# Nanobody substitutions against Protein yippee-like

The target is Protein yippee-like, from Dimargaritaceae.

Target sequence: MGMKHKVYMDPKAVYSCSHCETHFTVQSELVSKNFTGRHGAAYLFHTVANVYDGKPCERTMLTGDHIVCDLYCMGCMHIVGWKYIKAFTKTEKYKENKSILEISILNRPRK

Starting nanobody, numbered sequentially along the chain: QVQLVETGGGLVQPGGSLRLSCAASGFTFSDNLMGWARQVPGKGLEWVSYIKTDGSAKYQDSVKGRFTISRDNAKSTVYLQMNSLKPEDTAVYYCATGNYNKDTKRRGLSWGQGTQVTVSS

Predicted structure:
Amino acid sequence: MGMKHKVYMDPKAVYSCSHCETHFTVQSELVSKNFTGRHGAAYLFHTVANVYDGKPCERTMLTGDHIVCDLYCMGCMHIVGWKYIKAFTKTEKYKENKSILEISILNRPRK
Amino acid sequence: QVQLVETGGGLVQPGGSLRLSCAASGFTFSDNLMGWARQVPGKGLEWVSYIKTDGSAKYQDSVKGRFTISRDNAKSTVYLQMNSLKPEDTAVYYCATGNYNKDTKRRGLSWGQGTQVTVSS
């Protein structure tokens, strides 16, 4: 149940949009805090909900080429991160089907 | 099959106007958010404007007051009226709509082929 087009999540464990409070993912989905996005630090998660997947495109990164899609908040349409679709370097394949959220646009769970 | 066809791009001088149109088919137009994004070569896509099913619209700050999005549900068409165009508005403009992908079980954006807008003297 929950919102019309959105997946409901437990508020105490949730990462949400700082602009519209759309719930994206939970603490248990966190894979790594050691990423950098367009606007500073970013976190890698197993799954992210309540976003639209943008157009897949090739992106050259320090760790090699990837195919990614930007993630758009369903509540406000701001770009909030990206999803790794394909990693062409074997050591980077652990990222495939996982998603980055940029911290600057997140409300993080309460301590 | 979702299809989105943009028209109305072209070359225009700074301060000029263009009206973009996007004809949509292959989905229930009135049930879906419609929007416009743009891409400058060598840069990522940026969202320009979207319009919800209730007619409410949102704009990125750089285009507020200059651009107007509208939709005509009877014609399955979304428009972007662009006034007071600046060189920094030069980009390929893409029409977009949300849809559910049964294979991935995720909601995605479907995109048109894009239409070039060039603002130059």

All structures and outcomes here are computed, and none has been tested by experiment.

## 1. G108Q

G108Q, in CDR3, outperformed the starting design in silico. The starting nanobody could not be placed reliably on the target, whereas the variant adopted a defined position with Gln108 against target Asp53, a strand residue. Glutamine adds a polar side chain and restricts the backbone more than glycine does, and either effect may have helped settle the loop. This variant became the reference.

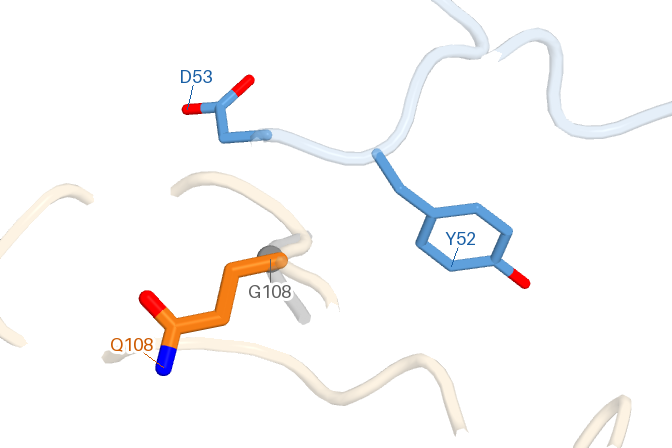
G108Q near target Tyr52 and Asp53, with the old side chain gray, the new one orange and target residues blue. Dashes in these pictures mark polar contacts in a single prediction; the text follows the consensus of the predictions, so the two can differ.

## 2. R106M

R106M, also in CDR3, brought a large predicted loss. In the reference, Arg106 lay against target Asp53, formed a salt bridge with it and hydrogen-bonded to the backbone of target Val48, despite the nearby positive charge of target Lys83. Methionine is long and flexible but can supply neither polar interaction, which may explain why the variant had no dependable binding mode.

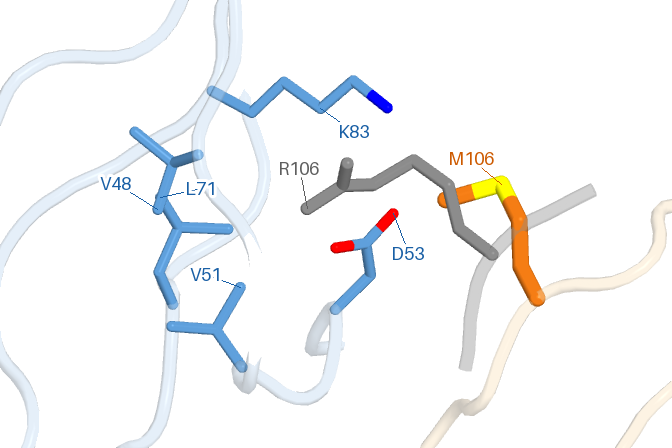
R106M with target Val48, Val51, Asp53, Leu71 and Lys83.

## 3. R106D

With R106D, the modelled interface deteriorated sharply. The nanobody's position became uncertain. Aspartate might in principle pair with target Lys83, but it is short and replaces the salt-bridge partner of target Asp53 with a repelling charge.

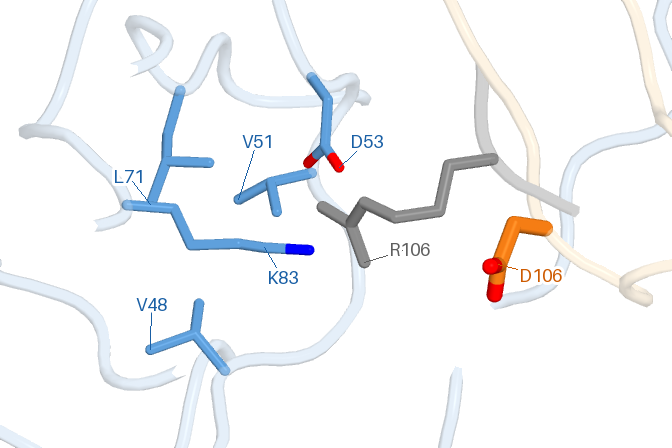
R106D beside target Val48, Asp53 and Lys83.

## 4. R106G

R106G underperformed the reference by a wide margin in silico, and no trustworthy complex emerged. Glycine introduces neither bulk nor an unfavorable charge, so losing arginine's interactions, perhaps along with loosening the loop, seemed enough to cause the damage.

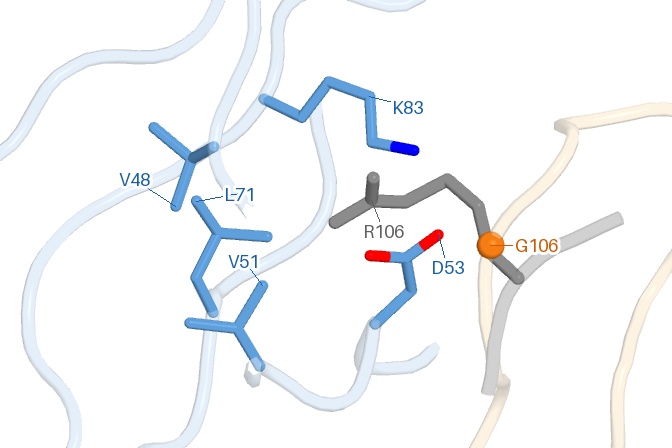
R106G and the target surface around Val48, Asp53 and Lys83.

## 5. K52R

K52R, in CDR2, was predicted to be harmless but offered no gain. The nanobody's Lys52 only grazed Gly75 in a target loop, and Arg52 made no persistent contact. Exchanging one positive side chain for another at such a marginal contact apparently mattered little, and the reference kept its lysine.

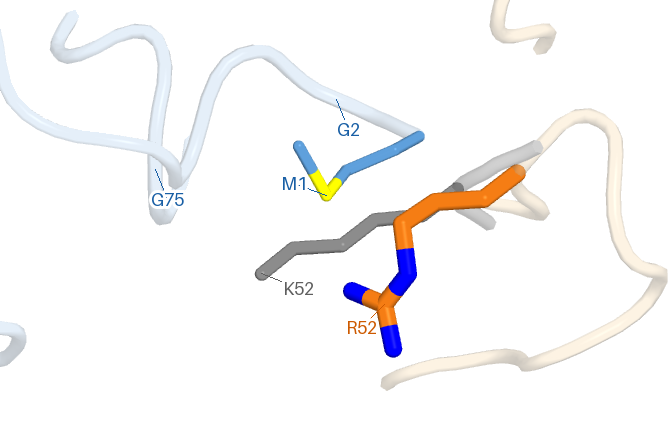
K52R near target Met1, Gly2 and Gly75.

## 6. R106Y

R106Y was predicted to impair binding severely. The arginine's links to target Val48 and Asp53 gave way to an unresolved binding mode. Tyrosine can donate a hydrogen bond, but its rigid, neutral ring cannot form a salt bridge.

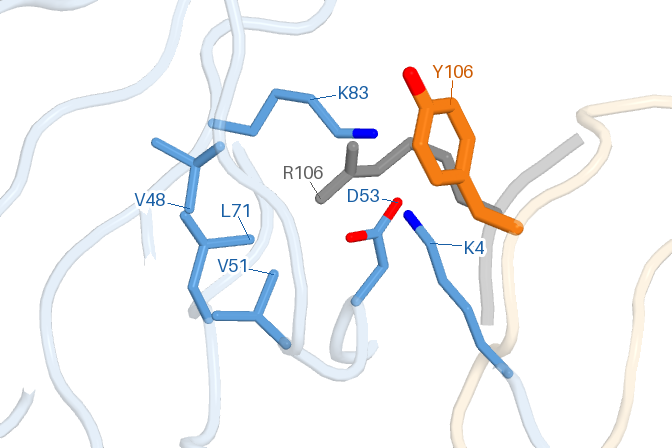
R106Y with target Lys4, Val48, Asp53 and Lys83.

## 7. L109A

L109A, in CDR3, gave a predicted loss. The nanobody's Leu109 had nestled against target Tyr52, Tyr72 and Met77 while its backbone hydrogen-bonded to that of target Asp53. Alanine retains the backbone groups, yet the variant could not be positioned reliably. This suggested that leucine's hydrophobic contacts help hold the backbone in place.

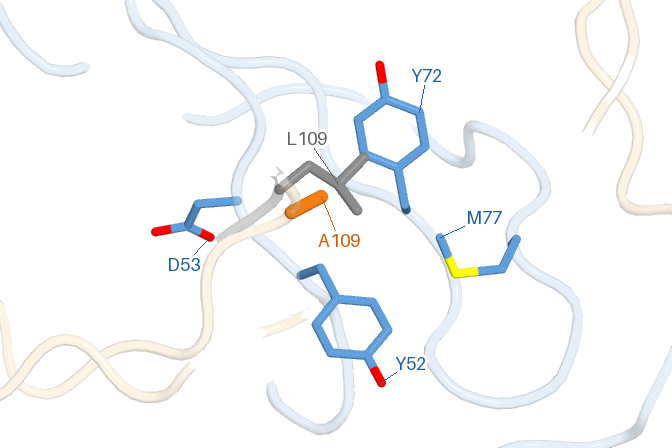
L109A among target Tyr52, Asp53, Tyr72 and Met77.

## 8. R106K

R106K was predicted to be very harmful. Although lysine preserves the positive charge, the model no longer settled on a binding position. Arginine's guanidinium group reaches farther and donates hydrogen bonds in several directions, which probably lets it engage target Asp53 and the Val48 backbone together. Charge alone did not appear sufficient.

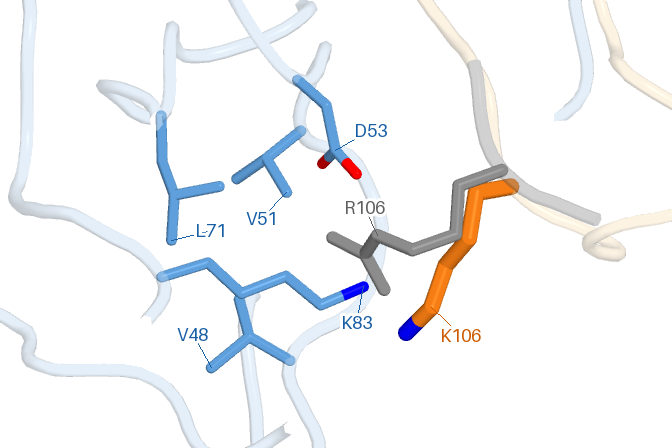
R106K alongside target Val48, Asp53 and Lys83.

## 9. L109N

The modelled interface deteriorated greatly with L109N, leaving the nanobody's placement in doubt. Asparagine is close to leucine in size, but its polar amide is probably a poor match for the rings of target Tyr52 and Tyr72 and the greasy side chain of Met77.

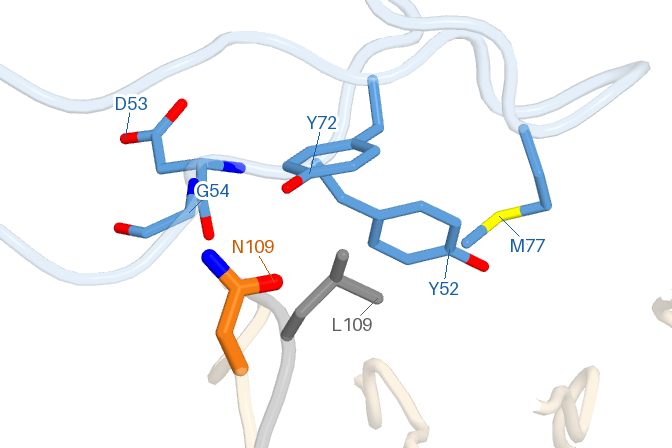
L109N laid onto the earlier design's pose, with target Tyr52, Asp53, Tyr72 and Met77.

## 10. R107V

R107V, in CDR3, underperformed in silico. Arg107 had rested against target Tyr52 and Met74 and shared a backbone hydrogen bond with target Asp53, whereas the valine variant lacked a credible docked position. Arg107 formed no salt bridge, so its value may lie in a long side chain that covers surface beyond the reach of short, branched valine.

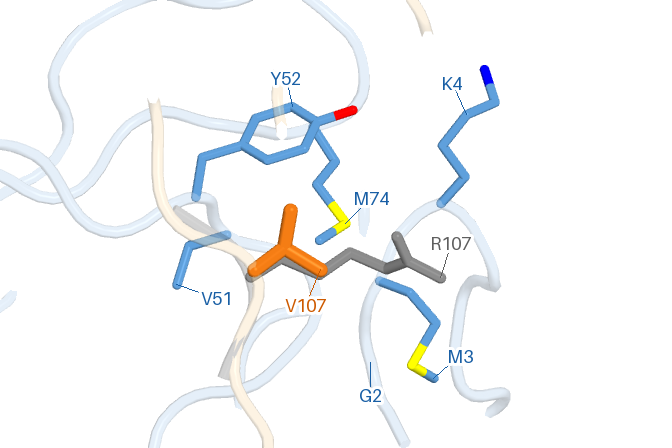
R107V near target Lys4, Val51, Tyr52 and Met74.

## 11. L109W

L109W was predicted to impair binding. The variant had no well-defined arrangement on the target. Tryptophan is hydrophobic, but its broad, flat ring system may not fit where leucine lay among target Tyr52, Tyr72 and Met77 without disturbing the backbone hydrogen bond to Asp53.

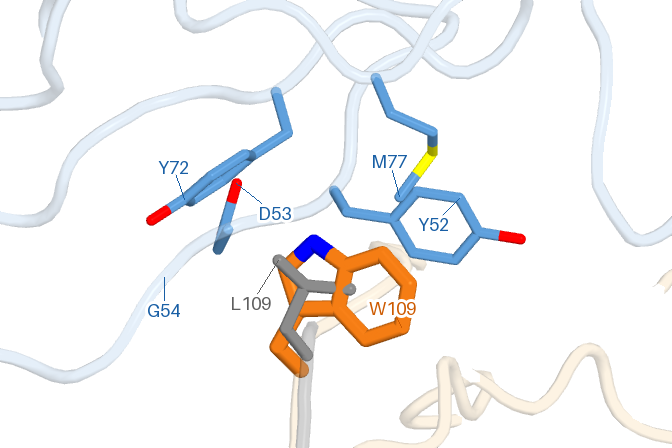
L109W with target Tyr52, Asp53, Tyr72 and Met77.

## 12. R106W

A large predicted loss followed R106W, and the complex again could not be modelled with confidence. Tryptophan offers ample surface and a hydrogen-bond donor, but these evidently did not replace arginine's charged contact with target Asp53 and its bond to the Val48 backbone.

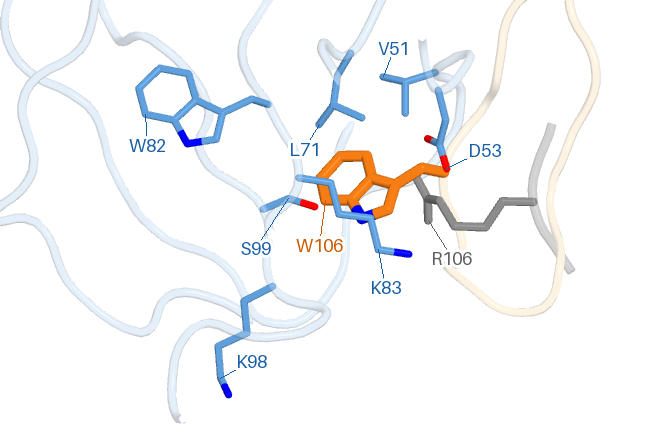
R106W laid onto the earlier design's pose, with target Asp53, Leu71, Trp82 and Lys83.

## 13. L109Y

L109Y fell far below the reference in silico and left the binding mode undetermined. Tyrosine brings both a rigid ring and a polar hydroxyl to the patch formed by target Tyr52, Tyr72 and Met77. Together with the alanine, asparagine and tryptophan results, this suggested a need for a medium-sized, nonpolar side chain. The contacts did not establish why the two polar replacements fared worst.

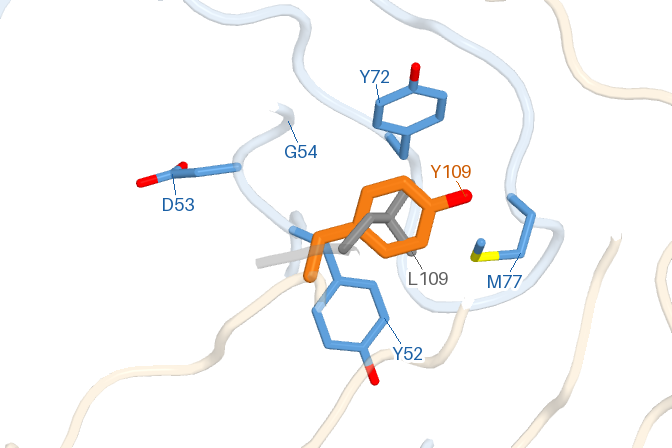
L109Y beside target Tyr52, Asp53, Tyr72 and Met77.

## 14. N101S

N101S, in CDR3, was predicted to be neutral. Neither asparagine nor serine touched the target consistently. Elsewhere, the nanobody's framework residue Trp47 gained contact with target Tyr72, while its Leu109 lost contact with target Met77. These shifts brought no net benefit, and the substitution was not carried forward.

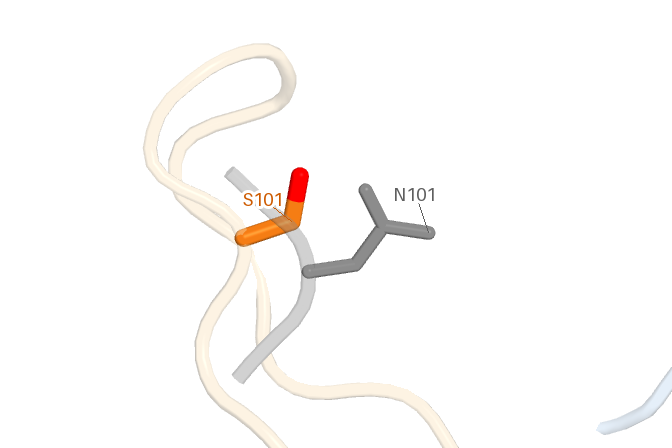
N101S, with no target residue close enough to be drawn.

## 15. L33F

With L33F, in CDR1, the modelled interface improved. Leu33 had touched target Met77, whereas Phe33 lay against target Met1 and Tyr52. An aromatic ring suits both methionine and tyrosine as neighbors, and it plausibly extended the packing around Tyr52, which CDR3 already contacted. The variant, carrying L33F + G108Q, became the reference.

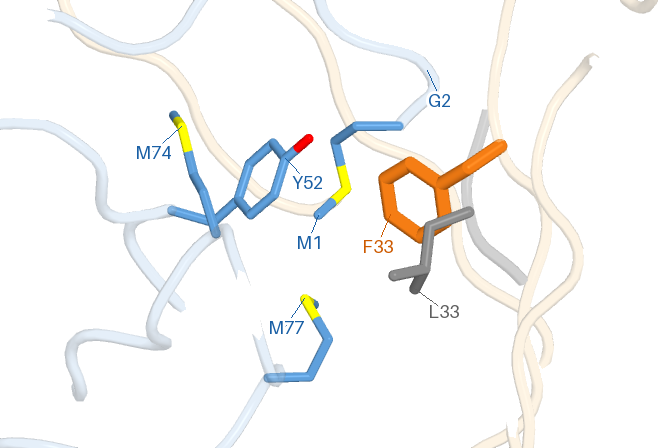
L33F among target Met1, Tyr52, Met74 and Met77.

## 16. N32D

N32D, in CDR1, was predicted to be helpful. Asn32 had made no lasting contact, but Asp32 sat against target Tyr52 and hydrogen-bonded to it. A carboxylate is a strong acceptor for a tyrosine hydroxyl, which may account for the gain even though the nanobody's Tyr50 lost its hydrogen bond to the backbone of target Gly75. The reference now carried N32D + L33F + G108Q.

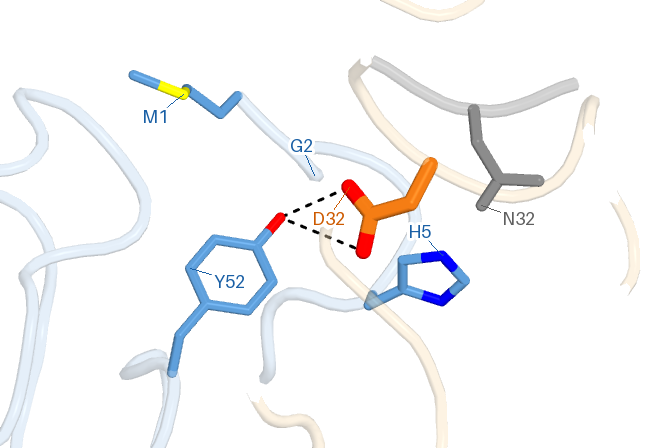
N32D near target Met1, Gly2, His5 and Tyr52.

## 17. D31G

D31G, in CDR1, caused a large predicted loss. Asp31 had formed a salt bridge with target Lys4 and, through its backbone, a hydrogen bond to target His5, both in a helix. Gly31 kept no stable contact, and the nanobody's Phe33 also lost touch with target Met1. Removing the charge while making the backbone more flexible probably loosened CDR1 beyond the substituted position.

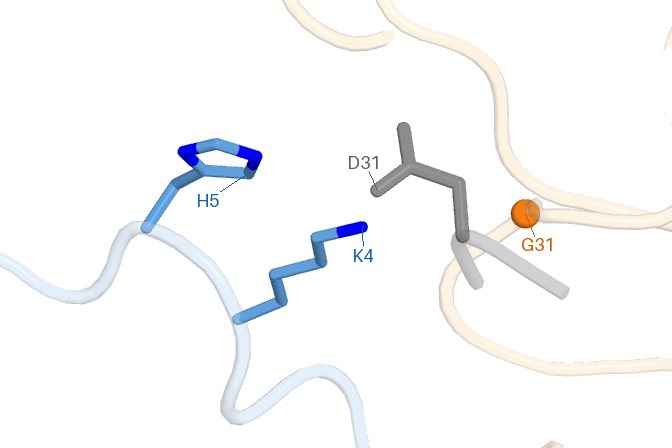
D31G with target Lys4 and His5.

## 18. R106A

R106A substantially underperformed the reference in silico. Ala106 only brushed target Asp53 and Lys83, with no salt bridge and no hydrogen bond to the Val48 backbone. Unlike the earlier variants at this position, this one retained a defined placement, possibly because it also carried the CDR1 substitutions. Those did not make Arg106 dispensable.

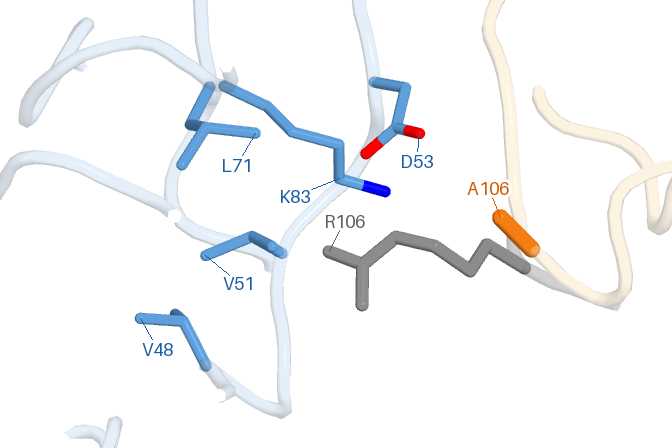
R106A with target Val48, Val51, Asp53, Leu71 and Lys83.

## The resulting design and what the target wants

The best design was variant 16, N32D + L33F + G108Q, which far outperformed the starting nanobody in silico and had a confidently modelled interface.

Final sequence: QVQLVETGGGLVQPGGSLRLSCAASGFTFSDDFMGWARQVPGKGLEWVSYIKTDGSAKYQDSVKGRFTISRDNAKSTVYLQMNSLKPEDTAVYYCATGNYNKDTKRRQLSWGQGTQVTVSS

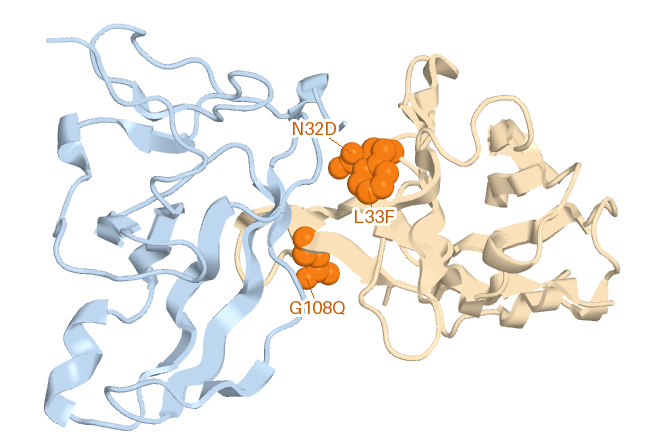
The whole final complex, with the target pale blue, the nanobody pale orange and the side chains that differ from the start as orange spheres.

The predictions favored a CDR3 anchored along the target strand containing Tyr52 and Asp53. Nanobody position 106 needed arginine, which linked target Asp53 and the Val48 backbone. Positions 107 and 109 both made backbone hydrogen bonds with Asp53, with the long Arg107 side chain lying against target His5, Tyr52 and Met74, and Leu109 against Tyr52, Tyr72 and Met77. Between them, glutamine was preferred to glycine at 108.

In CDR1, the predictions favored aspartate at 31 for target Lys4, aspartate at 32 for target Tyr52, and phenylalanine at 33, which in the final model touched target Met1, Tyr52 and Met77. The nanobody's Trp47, Tyr50 and Lys52 added packing around those methionines, although Trp47 and Tyr50 were never varied. Conservative substitutions at nanobody positions 52 and 101 made little difference when tried.

The models argued against replacing Arg106, even with lysine, against shortening Arg107 to valine, against a small, polar or aromatic side chain at 109, and against glycine at 31. Overall, they favored close-fitting hydrophobic contacts around target Tyr52 and Met77, flanked by salt bridges to target Asp53 and Lys4.